Student: The target is a type II toxin-antitoxin system RelE/ParE family toxin from Streptomyces.

Target sequence: MNDQQAPDPEWAWEYGAEPDWVVGDLPKEGRAAAEEVARELVVLASLGQDPGEGADVTNPQGLRVIAIGSLMVWYQVIDYRKRVYVQRVTWLG

Starting minibinder: MSRSRELLLKLAKLAKKGAKNFSTDIVDEYIDVVEEMIEEDDLDESDRKTVEKLIKELRKLVKKDDIDSEDRNQIALIMAEILDLLRRRIKR

Backbone model:
Amino acid sequence: MNDQQAPDPEWAWEYGAEPDWVVGDLPKEGRAAAEEVARELVVLASLGQDPGEGADVTNPQGLRVIAIGSLMVWYQVIDYRKRVYVQRVTWLG
Amino acid sequence: MSRSRELLLKLAKLAKKGAKNFSTDIVDEYIDVVEEMIEEDDLDESDRKTVEKLIKELRKLVKKDDIDSEDRNQIALIMAEILDLLRRRIKR
Repeated sequence: MNDQQAPDPEWAWEYGAEPDWVVGDLPKEGRAAAEEVARELVVLASLGQDPGEGADVTNPQGLRVIAIGSLMVWYQVIDYRKRVYVQRVTWLG
Repeated sequence: MSRSRELLLKLAKLAKKGAKNFSTDIVDEYIDVVEEMIEEDDLDESDRKTVEKLIKELRKLVKKDDIDSEDRNQIALIMAEILDLLRRRIKR
């Protein structure tokens, strides 16, 4: 059998706080972009990958950031829970 | 572009830079920019007090003799929290 597998369906993402608090005052395109990033992070995490920036490789559960255009997403990847937690979103557009 | 938006973009760059390569100098510069932003009259008193409290927490953390990985994570979270509050509350 080959080693390649589909993404683990147990992986999901959640907001780390109430969604209205994290993204409620973003424009629709900002919220949609943040959630698309979250879905992409889930797929990557389920494959053992994490494109975000973080200074401390000794804390894999630490806060990371990914910035795309006018959007910054601050998140944590908690492997034993199979979750990506979106903690803050900054929309600069 | 307004001065407030210019400063907000600078905060975002500093927070990202600090997450990539932690430095107390970056945190100190971040605090300086935040302090400039809250001197404007647009931020209400409740939010101003919240930001000042978060700045105090940042200063306490960066003064430690040994800033470990948990401290750096807490610093990053506080910086992200300040950035998010200012983005939400600063009027044009």

All structures and binding outcomes here come from computed models of the complex, not from measurements. What do the binder replacements Ser69Thr and Glu81Arg do?

Tutor: The variant ranks lower, so the start remains the working design. In helix 4, position 69 gains a methyl group and position 81 reverses its charge. Neither design is placed reliably on the target, so contacts cannot explain the difference.

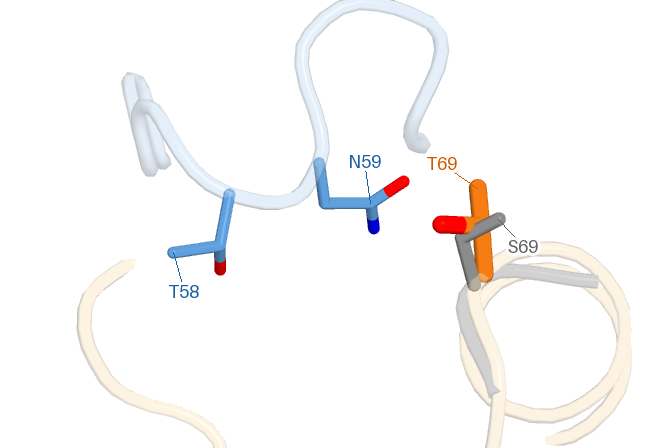
Ser69Thr near target Thr58 and Asn59, with the old binder laid onto the new pose, the old side chain gray, the new one orange and target residues blue. Throughout, dashed lines are the polar contacts of just the one model drawn; only those that persist from model to model count as bonds in the text.

Student: What about Glu81Tyr with Arg87Lys?

Tutor: This pair is predicted to bind worse and is dropped. Helix 4 trades an acid for an aromatic ring and keeps a positive charge at 87. The binding mode is still uncertain, leaving no contacts to interpret.

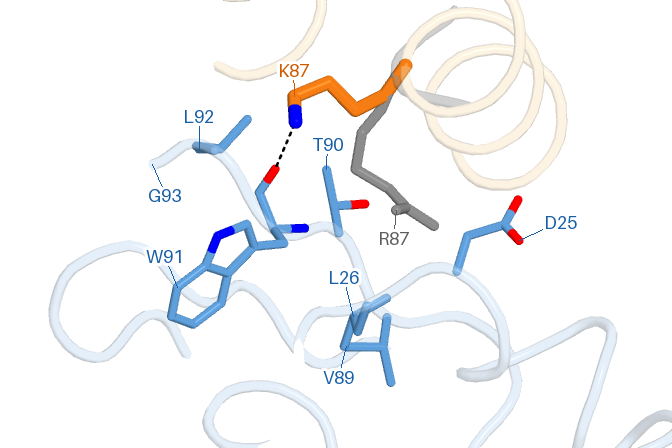
Arg87Lys with target Asp25, Leu26 and the stretch from Val89 to Gly93.

Student: And Arg5Tyr, Ala19Ile and Leu83Lys?

Tutor: The calculation disfavors them, and the start stays. Helix 1 receives two bulky, uncharged side chains, while a leucine in helix 4 gives way to a charge. Without a dependable pose before or after, the cause remains open.

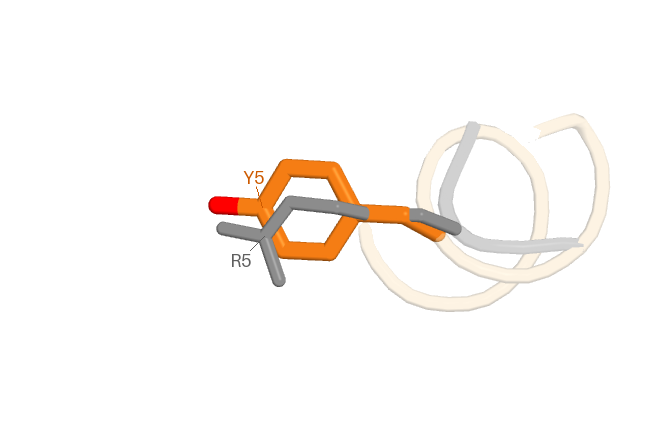
Arg5Tyr, with the old binder laid onto the new pose and no target residue near enough to draw.

Student: How does the step with Ala19Val and Ser69Asp fare?

Tutor: It ranks higher and becomes the working design. The binder now has a defined placement: Val19 in helix 1 rests against target Val65 and Trp74, and Asp69 in helix 4 meets target Asn59. Valine plausibly covers that hydrophobic strand surface better than alanine, but the gain belongs to the pair.

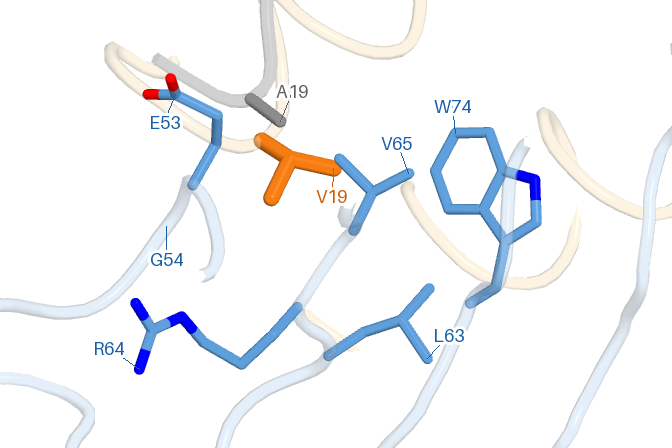
Ala19Val among target Leu63, Arg64, Val65 and Trp74.

Student: Building on that, what do Ala76Ile and Leu83Phe do?

Tutor: The modelled interface deteriorates sharply, so neither is kept. In the working design, helix 4 sets Ala76 against target Leu63 and Leu83 against target Thr90. Both replacements are larger, so crowding may be why the variant has no reliable placement.

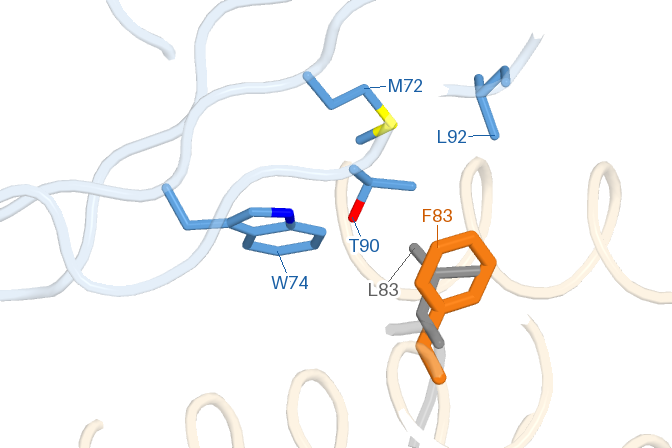
Leu83Phe with target Met72, Trp74, Thr90 and Leu92.

Student: What happens with Ala80Tyr and Leu83Gln?

Tutor: They rank far lower and are discarded. Binder Ala80 in helix 4 lies against target Trp74 and Arg88, where a tyrosine ring may not fit. Glutamine also puts a polar amide where leucine meets target Thr90. Either could account for the pose becoming uncertain.

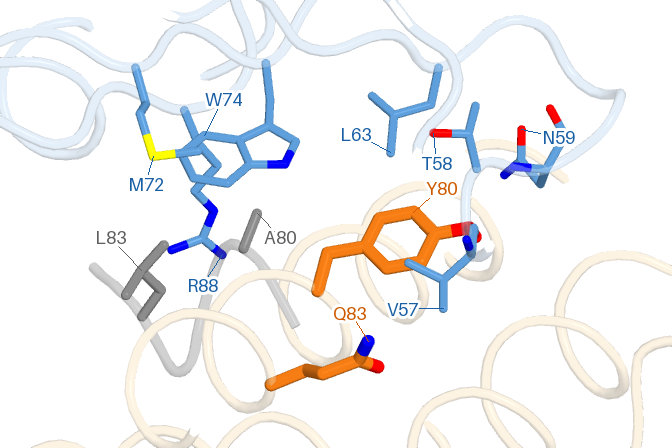
Ala80Tyr and Leu83Gln with target Leu63, Met72, Trp74 and Arg88.

Student: How about Leu9Gly and Asp69Glu?

Tutor: That variant is inferior by the score, and the working design stands. Glycine removes the helix 1 side chain that contacts target Leu92, and it tends to destabilize helices. Glutamate lengthens the acid beside target Asn59. The resulting pose is too doubtful to show which matters.

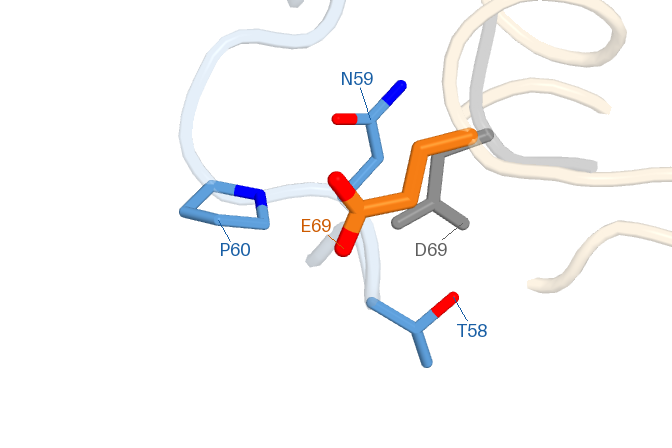
Asp69Glu beside target Thr58, Asn59 and Pro60.

Student: What comes of Ala15Arg, Arg88Trp and Lys91Leu?

Tutor: Predicted binding is much worse, with no settled pose, so all are dropped. Binder Ala15 in helix 1 sits against target Trp74, probably a tight spot for arginine. Binder Arg88 in helix 4 hydrogen-bonds to the backbone of target Trp21 and forms a salt bridge with target Asp25, a charge pairing tryptophan cannot supply. Binder Lys91, in the tail, only grazes target Trp91 and Gly93.

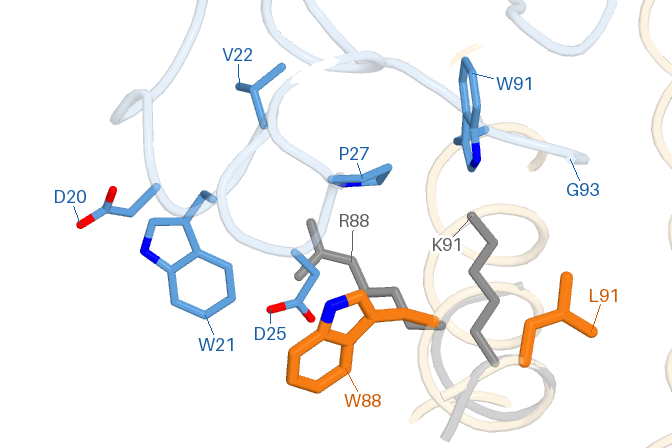
Arg88Trp and Lys91Leu laid onto the earlier design's pose, near target Trp21, Asp25, Trp91 and Gly93.

Student: And Asn73Thr, Lys91Asp and Arg92Lys?

Tutor: The ranking is essentially unchanged, and they are not adopted. In helix 4, Asn73 hydrogen-bonds to the backbone of target Leu63, whereas threonine merely brushes that loop. Binder position 91 loses its faint contacts, and 92 has no steady partner either way. Binder Arg87 gains a salt bridge with target Asp25, which may offset the lost hydrogen bond.

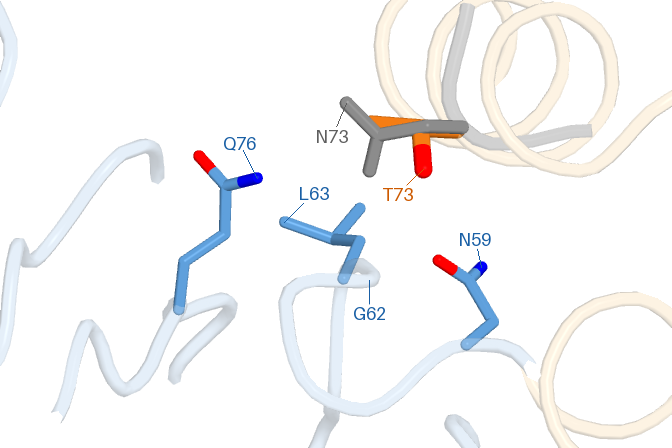
Asn73Thr with target Asn59, Gly62, Leu63 and Gln76.

Student: What is the effect of Ala15Met plus Glu81Trp?

Tutor: They are strongly disfavored by the calculation and left behind. Tryptophan removes the acid that forms a salt bridge with target Arg88, and methionine adds bulk against target Trp74. Both are plausible costs, though the variant offers no trustworthy pose to inspect.

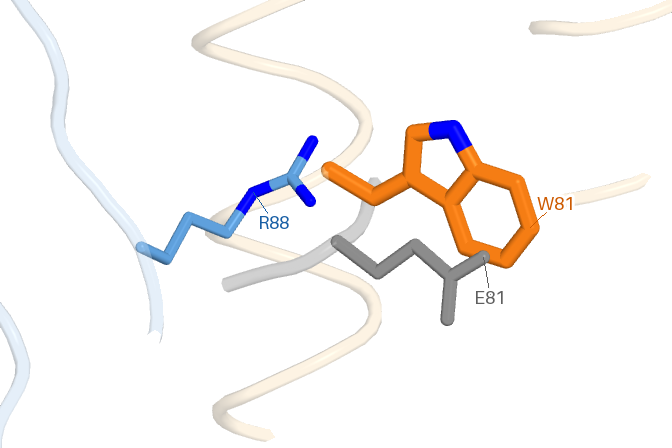
Glu81Trp with target Arg88.

Student: Suppose the step is Asn73Tyr, Leu77Val and Leu83Arg?

Tutor: It ranks far below the working design, which stays. Binder Leu77 in helix 4 reaches target Leu63 and Gln87, and valine may be too short for that. The other replacements remove the amide bonded to the target's Leu63 backbone and introduce a charge near its Thr90. The model no longer places the binder with confidence.

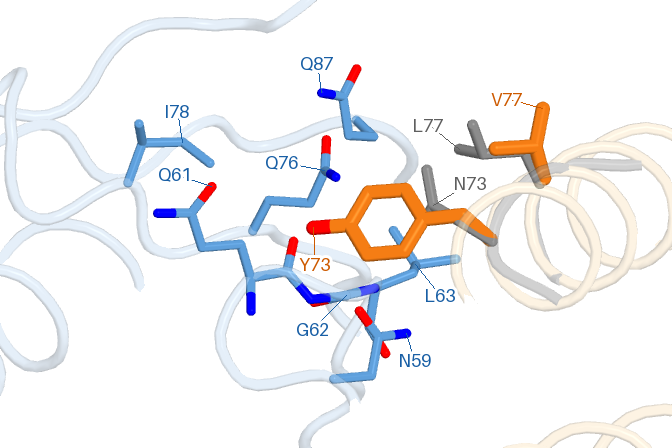
Asn73Tyr and Leu77Val laid onto the earlier design's pose, near target Asn59, Leu63, Gln76 and Gln87.

Student: What about Ala15Val with Leu77Gln?

Tutor: The modelled interface deteriorates greatly, and the pair is rejected. Valine is wider than the alanine facing target Trp74 and less suited to a helix, while glutamine is a polar partner for target Leu63. These are only possible reasons, since the new pose is unresolved.

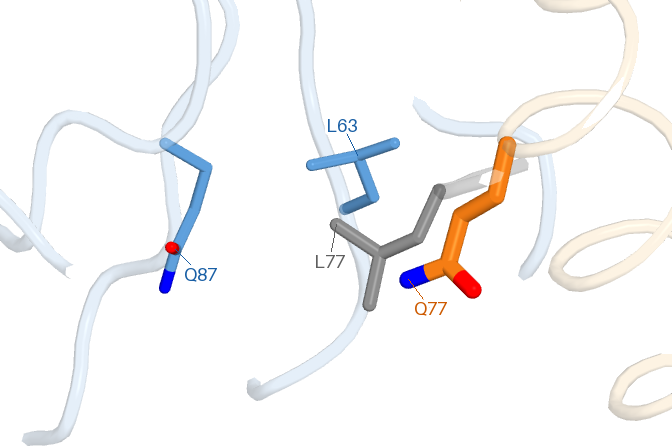
Leu77Gln with target Leu63 and Gln87.

Student: How do Leu83Trp, Asp84Glu and Arg92Ile fare?

Tutor: They are far inferior by the score and are not kept. Before the change, binder Leu83 contacts target Thr90, Asp84 in the same helix skims target Val89, and Arg92 has no lasting contact. Afterwards there is no credible placement, perhaps because the larger side chains at 83 and 84 crowd that target strand.

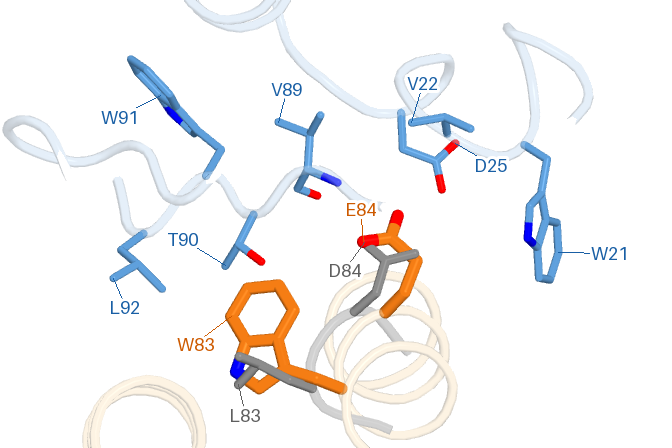
Leu83Trp and Asp84Glu with target Trp21, Asp25, Val89 and Thr90.

Student: And Asp84Asn with Arg87Lys?

Tutor: This pair is predicted to bind far better and enters the working design. Where aspartate hardly reaches the target, Asn84 hydrogen-bonds to the backbone of target Val89 and to target Thr90, also nestling against the latter. Its amide can donate hydrogen bonds, which a charged carboxylate cannot, and that probably suits an exposed strand backbone.

Binder Lys87 replaces arginine's glancing contacts with hydrogen bonds to the backbone of target Trp91 and Gly93, and lies along target Trp91 and Leu92. Binder Leu77 also gains contact with target Arg88. Neither replacement is isolated, and Arg87Lys also appears in an earlier, lower-ranking pair, so context may matter.

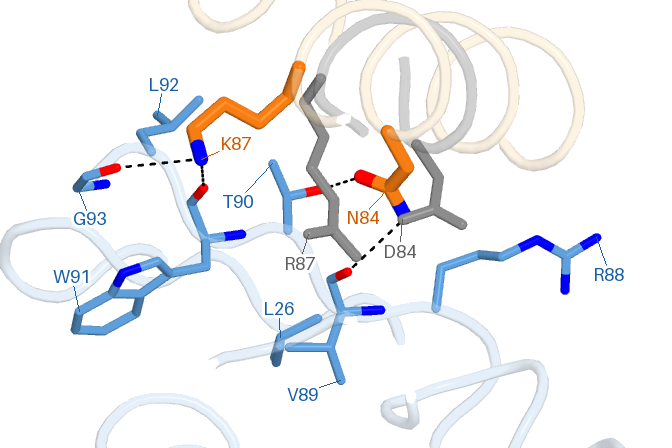
Arg87Lys and Asp84Asn along target residues Arg88 to Gly93.

Student: From there, what do Asn73His and Leu83Phe give?

Tutor: A much lower rank, so both are dropped. Binder Asn73 fits against target Gly62 while bonding to the Leu63 backbone, and binder Leu83 still meets target Thr90. Rigid rings may fit these sites poorly, but the variant's placement is too uncertain to confirm it.

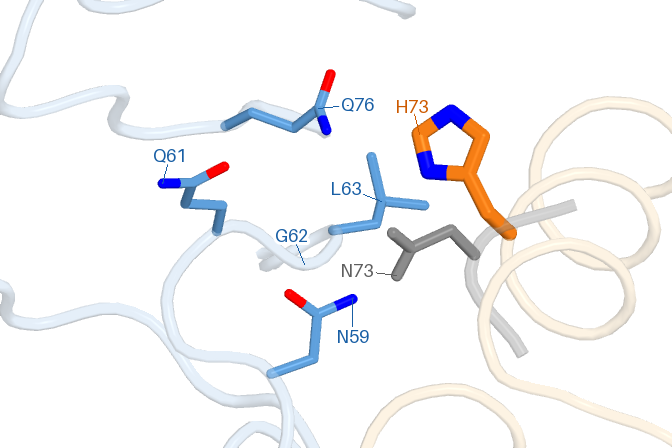
Asn73His near target Asn59, Gly62, Leu63 and Gln76.

Student: What happens with Lys87Glu and Arg92Tyr?

Tutor: The calculation heavily disfavors them, and the working design is retained. Glu87 lies against target Thr90 and Trp91 but lacks lysine's backbone hydrogen bonds, as expected when a donor becomes an acceptor. Tyr92 loses arginine's light touch on target Gly93. Packing also disappears between binder Val19, Lys20 and Asn84 and target Val65, Glu53 and Thr90, respectively, suggesting a disturbance across both helices.

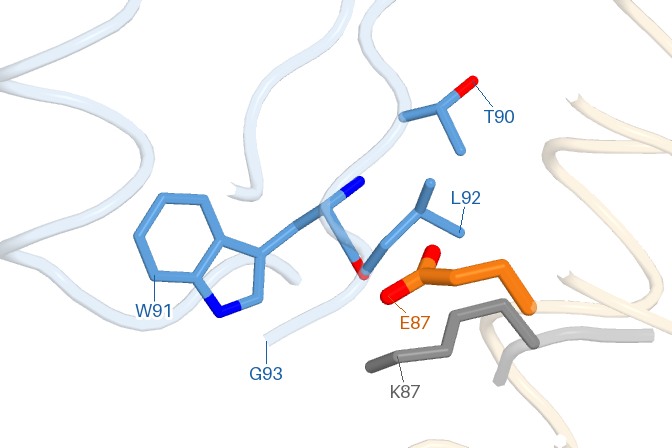
Lys87Glu with target Thr90, Trp91, Leu92 and Gly93.

Student: How about Lys13Glu, Glu81Asp and Leu83Ile?

Tutor: The modelled interface improves, and all three join the working design. Asp81 keeps the contact with target Trp21 and the salt bridge with target Arg88, and now also packs against that arginine, so the shorter acid may fit more snugly. Ile83 touches target Trp74, Thr90 and Leu92 only lightly, and position 13 in helix 1 has no steady target contact before or after.

Elsewhere, binder Lys16 exchanges target Glu53 for Met72, and binder Val19 loses target Trp74. These mixed shifts do not single out a cause.

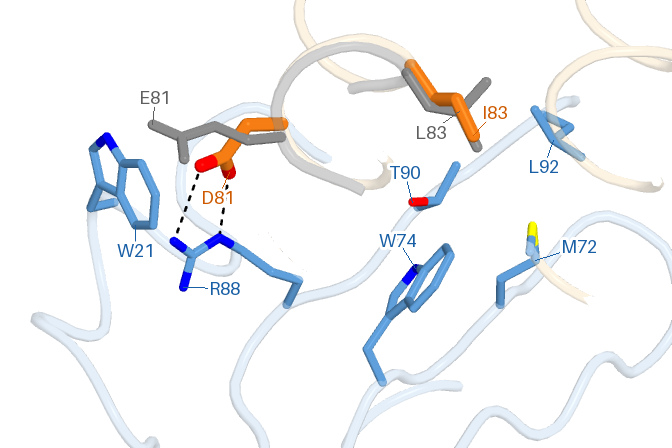
Glu81Asp and Leu83Ile with target Trp21, Trp74, Arg88, Thr90 and Leu92.

Student: And Arg5Met with Asp69His?

Tutor: They rank about level with the working design, which stays. Met5 loses arginine's hydrogen bond to the backbone of target Leu92 and only brushes that residue, while His69 contacts target Asn59 as aspartate does. Binder Lys16 and Asp81 also lose packing against target Val65 and Arg88, respectively. The contacts do not explain why this costs so little.

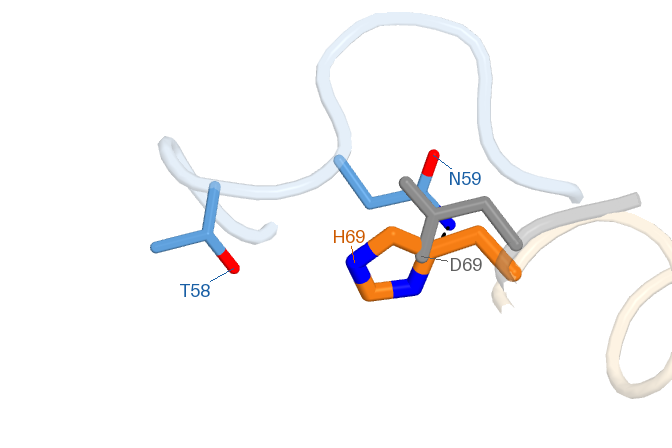
Asp69His beside target Thr58 and Asn59.

Student: Which design is best overall?

Tutor: The one carrying Lys13Glu, Ala19Val, Ser69Asp, Glu81Asp, Leu83Ile, Asp84Asn and Arg87Lys. It ranks far higher than the start and has a confidently predicted interface.

Its sequence: MSRSRELLLKLAELAKKGVKNFSTDIVDEYIDVVEEMIEEDDLDESDRKTVEKLIKELRKLVKKDDIDDEDRNQIALIMADIINLLKRRIKR

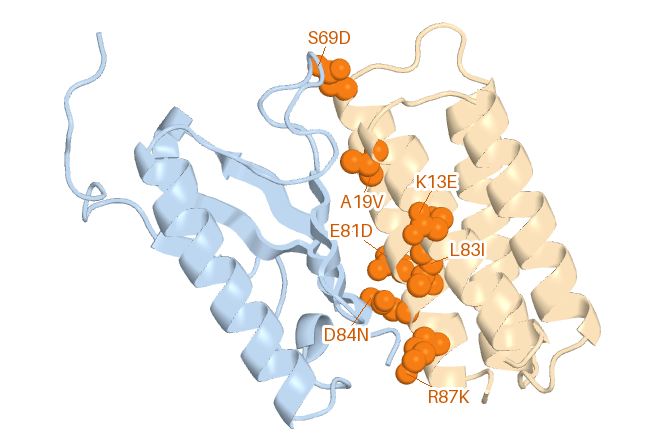
The whole final complex, with the target pale blue, the binder pale orange and side chains that differ from the start as orange spheres.

Student: So what does this target want from a binder?

Tutor: The predictions favor two helices with compact nonpolar side chains against the target's strands. In helix 1, Ala12 meets target Met72, Ala15 meets Trp74, and Val19 meets Arg64 and Val65. In helix 4, Ala76 and Leu77 cover target Leu63, and Ala80 faces target Trp74 and Arg88.

Around that core, they favor hydrogen-bond donors for the target's backbone: binder Asn73 for Leu63, Asn84 for Val89, Lys87 for Gly93 and Arg5 for Leu92. The bonds from positions 5 and 73 seem more negotiable, since variants lacking them can rank about the same. Complementary charges pair binder Asp81 with target Arg88, and binder Arg88 with target Asp25. Binder position 69 accommodates aspartate or histidine beside target Asn59.

The predictions disfavor variants that enlarge the binder's alanines at 15, 76 or 80, shorten Leu77 or make it polar, remove either salt bridge, or put an acid at 87. At 83 they favor leucine or isoleucine over aromatic, polar or charged side chains. Every step combines replacements, so each of these single-position preferences remains an inference.